# Tuning a nanobody against an Acetobacteraceae phosphotransferase

The target is a phosphotransferase from Acetobacteraceae, or possibly one domain of it: MTRDGILALIPHQGAMCMLDRVLDWNADRITCESAAHLSDANPLRREGRLGIVCGAEFAFQAAALHGALLAGGVPQRAGYVAAMRLTLVGADRLDDTRFGLLKISSMLELNDPGGLIYGFALQAEDGTALLQGRGTIAFPA

The starting binder is a 115-residue nanobody: QVQLQESGGGLVQPGGSLRLSCAASGSISSFGLVGWYRQPPGKQREWVATISSDDSIDYADSVKGRFAISRDNAKNTVYLQMNDLKPEDTAVYYCNAIRRGRPSWGQGTQVTVSS

Here is the predicted structure of the unmutated complex.
Amino acid sequence: MTRDGILALIPHQGAMCMLDRVLDWNADRITCESAAHLSDANPLRREGRLGIVCGAEFAFQAAALHGALLAGGVPQRAGYVAAMRLTLVGADRLDDTRFGLLKISSMLELNDPGGLIYGFALQAEDGTALLQGRGTIAFPA
Amino acid sequence: QVQLQESGGGLVQPGGSLRLSCAASGSISSFGLVGWYRQPPGKQREWVATISSDDSIDYADSVKGRFAISRDNAKNTVYLQMNDLKPEDTAVYYCNAIRRGRPSWGQGTQVTVSS
């Protein structure tokens, strides 16, 4: 699935879409690829930098894409990140050409009427771990 | 808004085959994703198979190797070939087409796999 397919399934448009390609997915997980961390036009930049925590946005977009694929469309009321915890921080900033293409993995760990838990991981092209964590996604009543 | 109509459901014995068709009232080539979802008795609707606008195809693990999705853009039709059917494949099967996150759904067709 290329970027055009991704843009059809998530609300993020233009430079706000952090994902370039879906590499693989199933009912439990999705893996995406991105070079958006190297774009000067990336809207998450602050003072010319893309801090490593911005990788969580890449992961949450992958999770949103995975949810849309499983459900056959976006929910009528958008979910939001109610909580996030980082379990590994492997760099200070994401915008490093040495990382090459990012691999973004989001894993559905809990699917409950009250909310979802996704584990996530970002890797450099060579497999170096850059960011790992878990997010809780809640849906408004 | 596109209208979708499924056909080809029915009663079949275990190990049998069915081919589902989904006719669209308009162009399906304009949708980022088309596919099949199913709702087993007493369960939530679940993903079965999808084909994206770039012709990438994905299957749920439970149907991989037994089901084949295809589309004919000239006929505005999506197909699901279902082989080696099992009792757990019993469900209402829904055709789906998605543009800009917005789904269009068919009314569904019943597939029953029973001896």

The site joins three stretches of the target: Met1 to Leu9, partly helical; a strand and loop from Asp24 to Asp28; and a helix end and loop from Leu69 to Val74. The nanobody meets them with its three binding loops (CDR1, CDR2 and CDR3) and its framework. Numbering is sequential along each chain and follows no antibody scheme.

All structures and binding changes here are computed, and none has been measured.

## 1. Gly101→Asp and Pro103→Ser

In CDR3, Gly101 makes backbone hydrogen bonds with target Ala8 and Val74, while Pro103 rests on target Gly73. The predicted binding call for these swaps is a large loss against the starting design.

No reliable complex emerges. Glycine's flexibility and proline's rigidity may both help shape this loop.

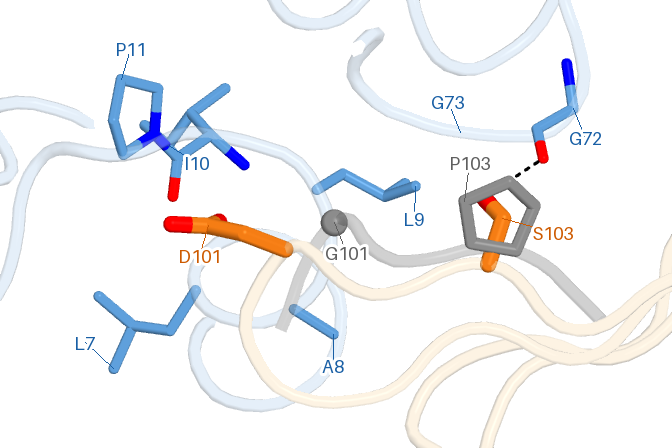
Gly101→Asp and Pro103→Ser near target Ala8 and Gly73, with old side chains gray, new ones orange and target residues blue. Dashes in these pictures mark polar contacts in a single prediction; some don't hold up in repeat predictions, and the text doesn't count them.

## 2. Leu33→Val and Asp54→Ser

Leu33 in CDR1 touches target Leu9, and Asp54 in CDR2 lies against target Thr2, hydrogen-bonding to its backbone. The pair is predicted to make a much poorer binder than the starting design.

The variant cannot be placed with confidence. Serine may be too short to keep aspartate's bond, though the two effects cannot be separated here.

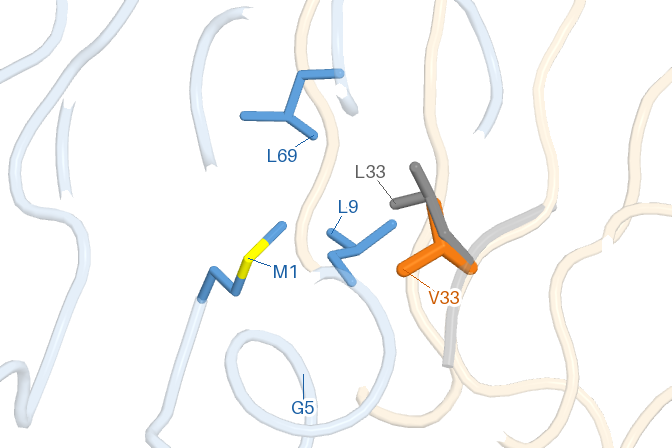
Leu33→Val, laid onto the earlier design's pose, near target Met1, Gly5, Leu9 and Leu69.

## 3. Ser52→Gly and Gly101→Ser

Ser52 in CDR2 grazes target Met1, and Gly101 pairs with the target backbone at Ala8 and Val74. In the model, these swaps render the binder far less sticky.

Gly52 has no lasting contact. Ser101 keeps the bond to target Ala8 and adds one to Ile10, but loses Val74, while binder Arg100 loses its backbone bond to target Ala8. A side chain at 101 may disturb the loop's fit.

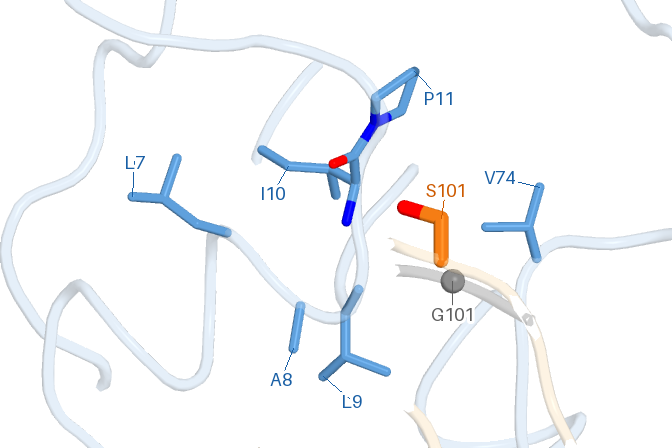
Gly101→Ser beside target Ala8, Ile10 and Val74.

## 4. Ser52→Ala and Asp58→Asn

Ser52 only brushes target Met1, while Asp58, also in CDR2, leans on target Trp25 and hydrogen-bonds to it. The computed verdict is a gain, and both swaps carry forward.

Ala52 remains marginal. Asn58 keeps the old contacts and adds a bond to the backbone of target Trp25. Its amide can donate a hydrogen bond where aspartate cannot, a plausible reason, although neither swap is tested alone.

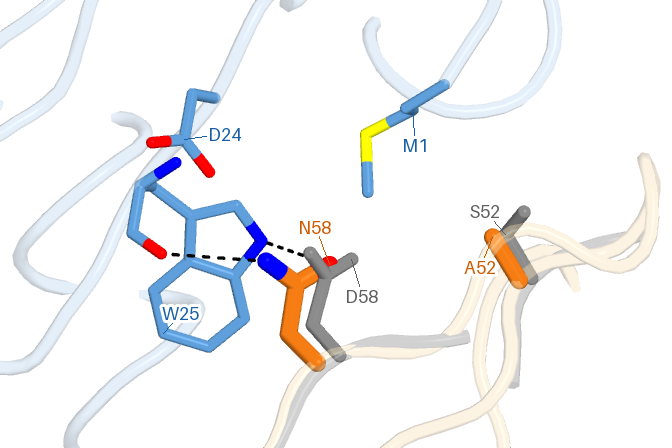
Asp58→Asn and Ser52→Ala with target Met1, Asp24 and Trp25.

## 5. Asp54→Ser and Gly101→Leu

In the best design so far, Asp54 bonds to the target backbone at Met1 and Thr2, and Gly101 at Ala8 and Val74. The predicted effect of these swaps is strongly detrimental.

The binding geometry becomes uncertain, perhaps because two separate holds on the target backbone are disturbed at once.

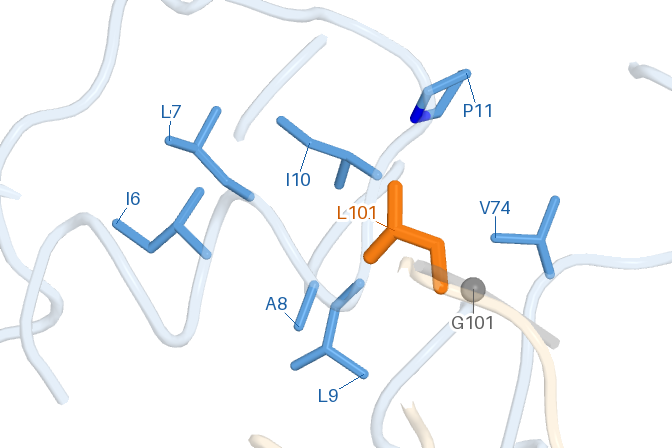
Gly101→Leu, laid onto the earlier design's pose, near target Ala8, Leu9 and Val74.

## 6. Ala52→Val and Pro103→Leu

Ala52 just reaches target Met1, and Pro103 sits against target Gly73. This variant is expected to bind much less tightly than the best design so far.

There is no trustworthy structure to explain why. Both replacements are bulkier and might crowd the interface, and proline's ring may be needed to brace CDR3.

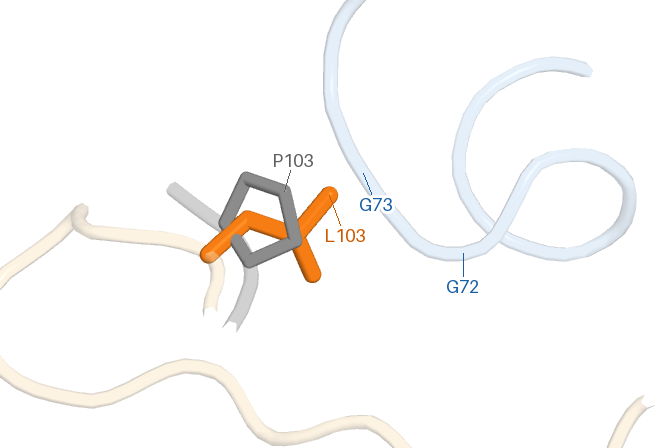
Pro103→Leu, laid onto the earlier design's pose, beside target Gly72 and Gly73.

## 7. Asn96→Leu and Arg99→Val

In CDR3, Asn96 contacts target Gly72 and hydrogen-bonds to its backbone, while Arg99 skims target Ala8. The computed binding call is a large loss.

The nanobody docks differently, with Leu96 against target Leu101 and Val99 making no consistent contact. Leucine resembles asparagine in size but its side chain cannot hydrogen-bond, which may release the original anchor.

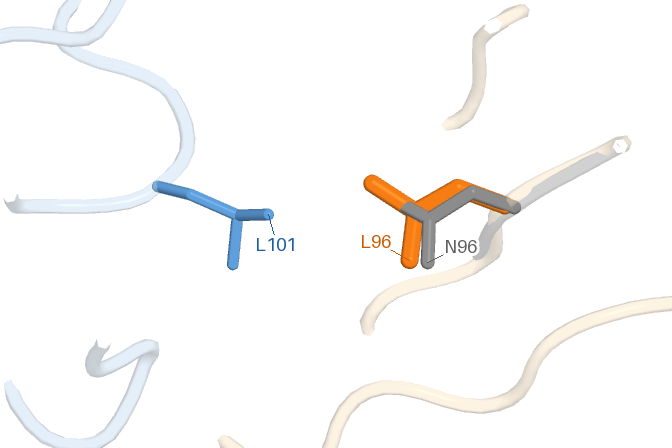
Asn96→Leu near target Leu101, with the old binder laid onto the new pose.

## 8. Gly32→Pro and Ile98→Val

Gly32 in CDR1 hardly reaches target Ala8, and Ile98 in CDR3 presses on target Leu9 and Gly72. Against the best design so far, the pair is predicted to make a better binder, and both swaps are kept.

Pro32 now rests on target Asp4 and Ala8, and Val98 on target Ala8 and Leu9. Binder Thr50 and Ala52 settle against target Trp25 and Met1 respectively, while Leu33 leaves target Leu69. Proline may add surface and stiffen CDR1, and the smaller valine may allow closer seating.

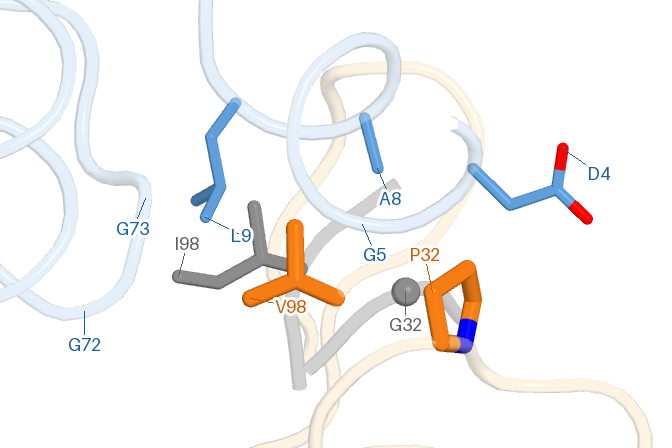
Ile98→Val and Gly32→Pro with target Asp4, Ala8, Leu9 and Gly72.

## 9. Leu33→Tyr and Gly101→Trp

Leu33 now touches target Met1 and Leu9, and Gly101 has a backbone bond with target Ala8. As modelled, the swaps render the binder less sticky.

Tyr33 contacts target Leu9 and Leu69, bonding to the latter's backbone. Trp101 keeps its backbone bond and spreads over target Leu9, Ile10 and Gln13. Yet binder positions 33, 52 and 54 all stop packing against target Met1, suggesting that the rings gain contact at the expense of fit elsewhere.

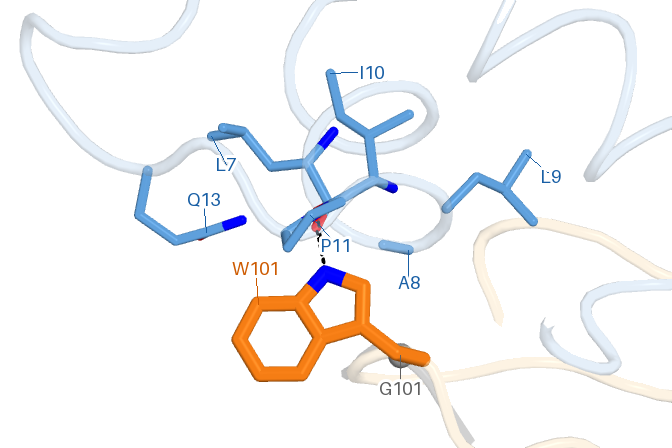
Gly101→Trp beside target Ala8, Leu9, Ile10 and Gln13.

## 10. Asn96→Arg and Arg100→Lys

Asn96 holds the backbone of target Gly72, while Arg100, further along CDR3, grazes target Ala8. The predicted verdict is a heavy loss.

No dependable docking results. Arginine may be too long for the space that asparagine fills, although the lysine could also contribute.

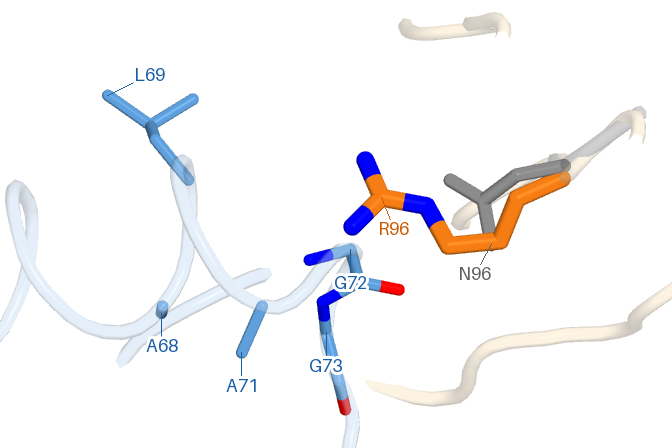
Asn96→Arg, laid onto the earlier design's pose, near target Leu69, Ala71 and Gly72.

## 11. Asn58→Tyr and Asn96→Ile

Asn58 hydrogen-bonds to target Asp24 and Trp25, and Asn96 to target Gly72. The modelled effect on binding is severely detrimental.

The new contacts cannot be assigned reliably. Trading two compact amides for more hydrophobic groups probably sacrifices hydrogen bonds in two parts of the site.

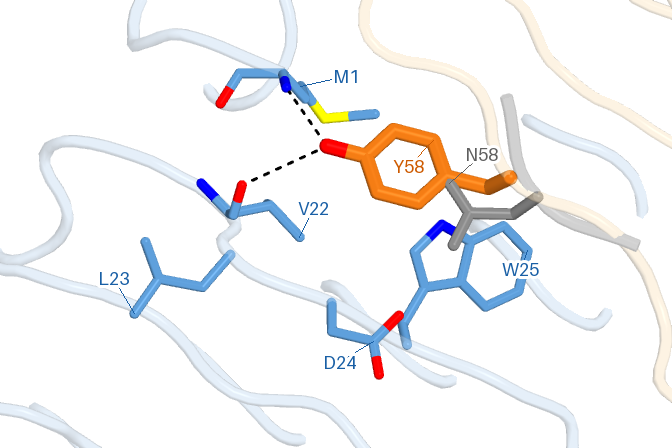
Asn58→Tyr near target Met1, Asp24 and Trp25.

## 12. Ser56→Asp and Arg100→His

Ser56 in CDR2 bonds to the backbone of target Met1, and Arg100 lightly touches target Ala8. This variant is predicted to bind about as tightly as the best design so far, and neither swap is kept.

Asp56 and His100 reproduce the old contacts, which may explain the tie. Changes elsewhere seem to cancel: for example, binder Gly101 regains target Val74 while Thr50 loses target Trp25.

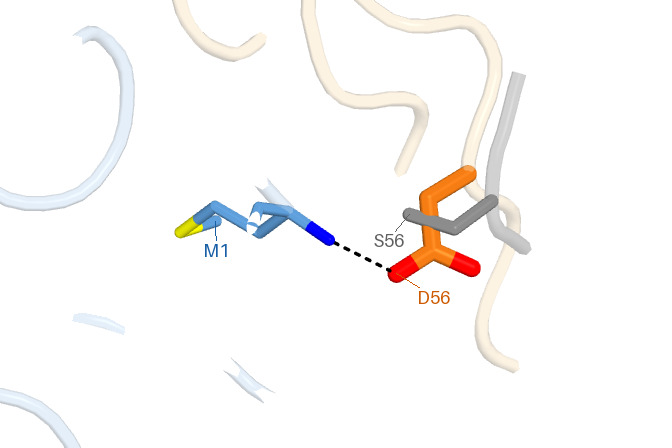
Ser56→Asp beside target Met1.

## 13. Pro32→Ala and Asp54→Thr

Pro32 lies on target Asp4 and Ala8. Asp54 contacts target Met1 and Thr2, bonding to the former's backbone. The predicted binding call is a loss.

Ala32 merely brushes target Gly5 and Ala8. Thr54 still touches target Thr2, but neither it nor Ser56 bonds to target Met1. Thinner packing and missing hydrogen bonds probably share the cost.

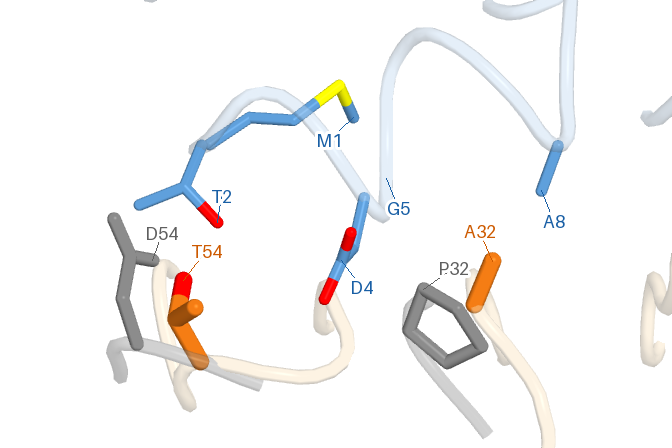
Asp54→Thr and Pro32→Ala with target Met1, Thr2, Asp4 and Ala8.

## 14. Leu33→Val and Arg102→Thr

Leu33 rests against target Met1 and Leu9, while Arg102 in CDR3 has no stable partner on the target. The pair is predicted to make a better binder than the best design so far, and both swaps carry forward.

Val33 keeps both contacts and adds target Gly5, so it may fit the helix more snugly. Thr102 stays unengaged, though an indirect effect is possible. Valine's presence here points toward Asp54→Ser as the trouble in variant 2, although the surrounding design has changed.

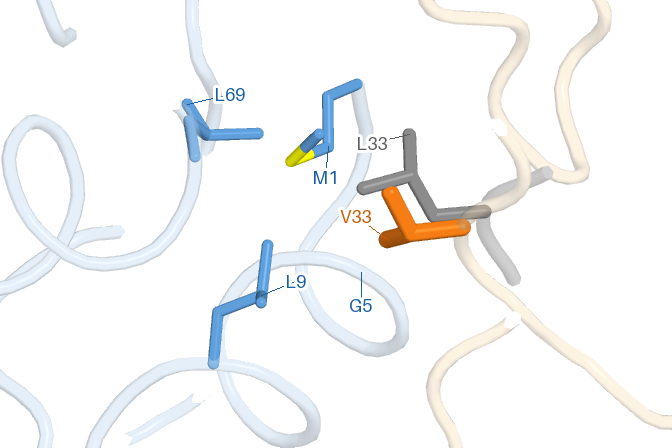
Leu33→Val with target Met1, Gly5, Leu9 and Leu69.

## 15. Asp54→Ile and Asn58→Lys

Asp54 bonds to the backbone of target Met1 and Thr2, and Asn58 to target Asp24 and Trp25. In the prediction, these swaps render the binder far less sticky.

Ile54 disengages, and binder Val33 loses target Met1. Lys58 stays against target Trp25 and forms a salt bridge with Asp24, while binder Asp61 no longer sits near the like-charged target Asp28. These electrostatic benefits apparently cannot repay the lost hydrogen bonds.

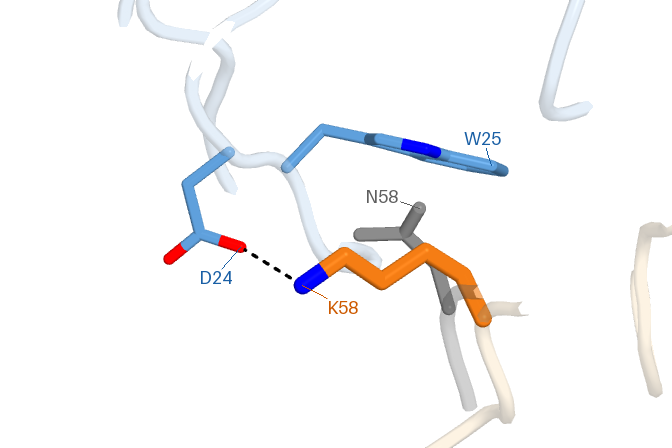
Asn58→Lys beside target Asp24 and Trp25.

## 16. Asp54→Glu and Asn96→Gly

Asp54 grips the target backbone at Met1 and Thr2, as Asn96 does at target Gly72. The computed verdict is a large loss.

No convincing arrangement is found. Glutamate keeps the charge but may overreach, and glycine removes the bonding side chain altogether.

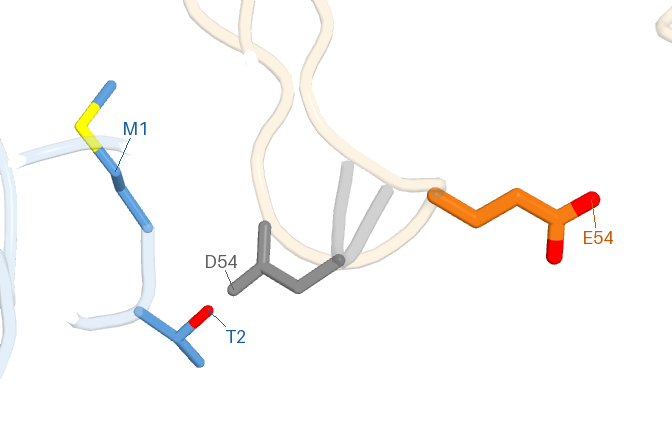
Asp54→Glu, laid onto the earlier design's pose, near target Met1 and Thr2.

## What this target wants from a binder

The best design overall is variant 14: QVQLQESGGGLVQPGGSLRLSCAASGSISSFPVVGWYRQPPGKQREWVATIASDDSINYADSVKGRFAISRDNAKNTVYLQMNDLKPEDTAVYYCNAVRRGTPSWGQGTQVTVSS

It carries Gly32→Pro, Leu33→Val, Ser52→Ala, Asp58→Asn, Ile98→Val and Arg102→Thr. It is predicted to bind far better than the start, with a confidently modelled interface.

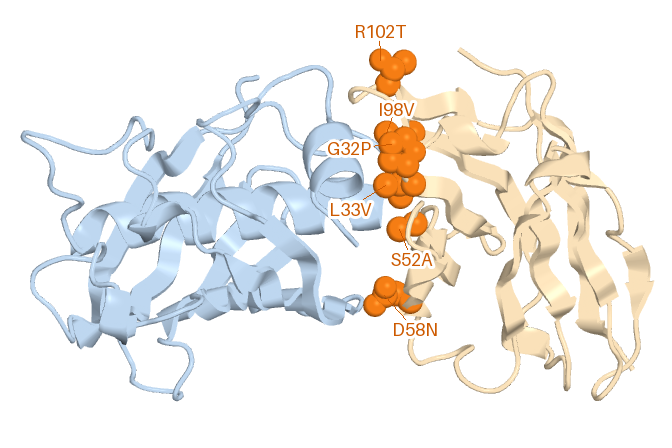
The final complex, with the target pale blue, the binder pale orange and side chains that differ from the start as orange spheres.

Because every swap comes paired, preferences at single positions are inferences. The predictions favor short polar side chains that hydrogen-bond to the target backbone: Asp54 at target Met1 and Thr2, Asn58 at target Trp25, and Asn96 at target Gly72. Binder position 56 appears to accept serine or aspartate.

They also favor compact nonpolar residues, Pro32, Val33, Ala52 and Val98, against the target's Met1 to Leu9 stretch. The framework aromatics, never varied, complete the interface: Tyr37 and Trp105 at target Gly72, and Trp47 at target Trp25, Asn26 and Leu70.

The predictions argue against replacing binder Asp54, Asn96, Gly101 or Pro103, since every variant that does so fares worse. They also discourage bulky residues at 33 and 58, even when these offer extra contact or a salt bridge.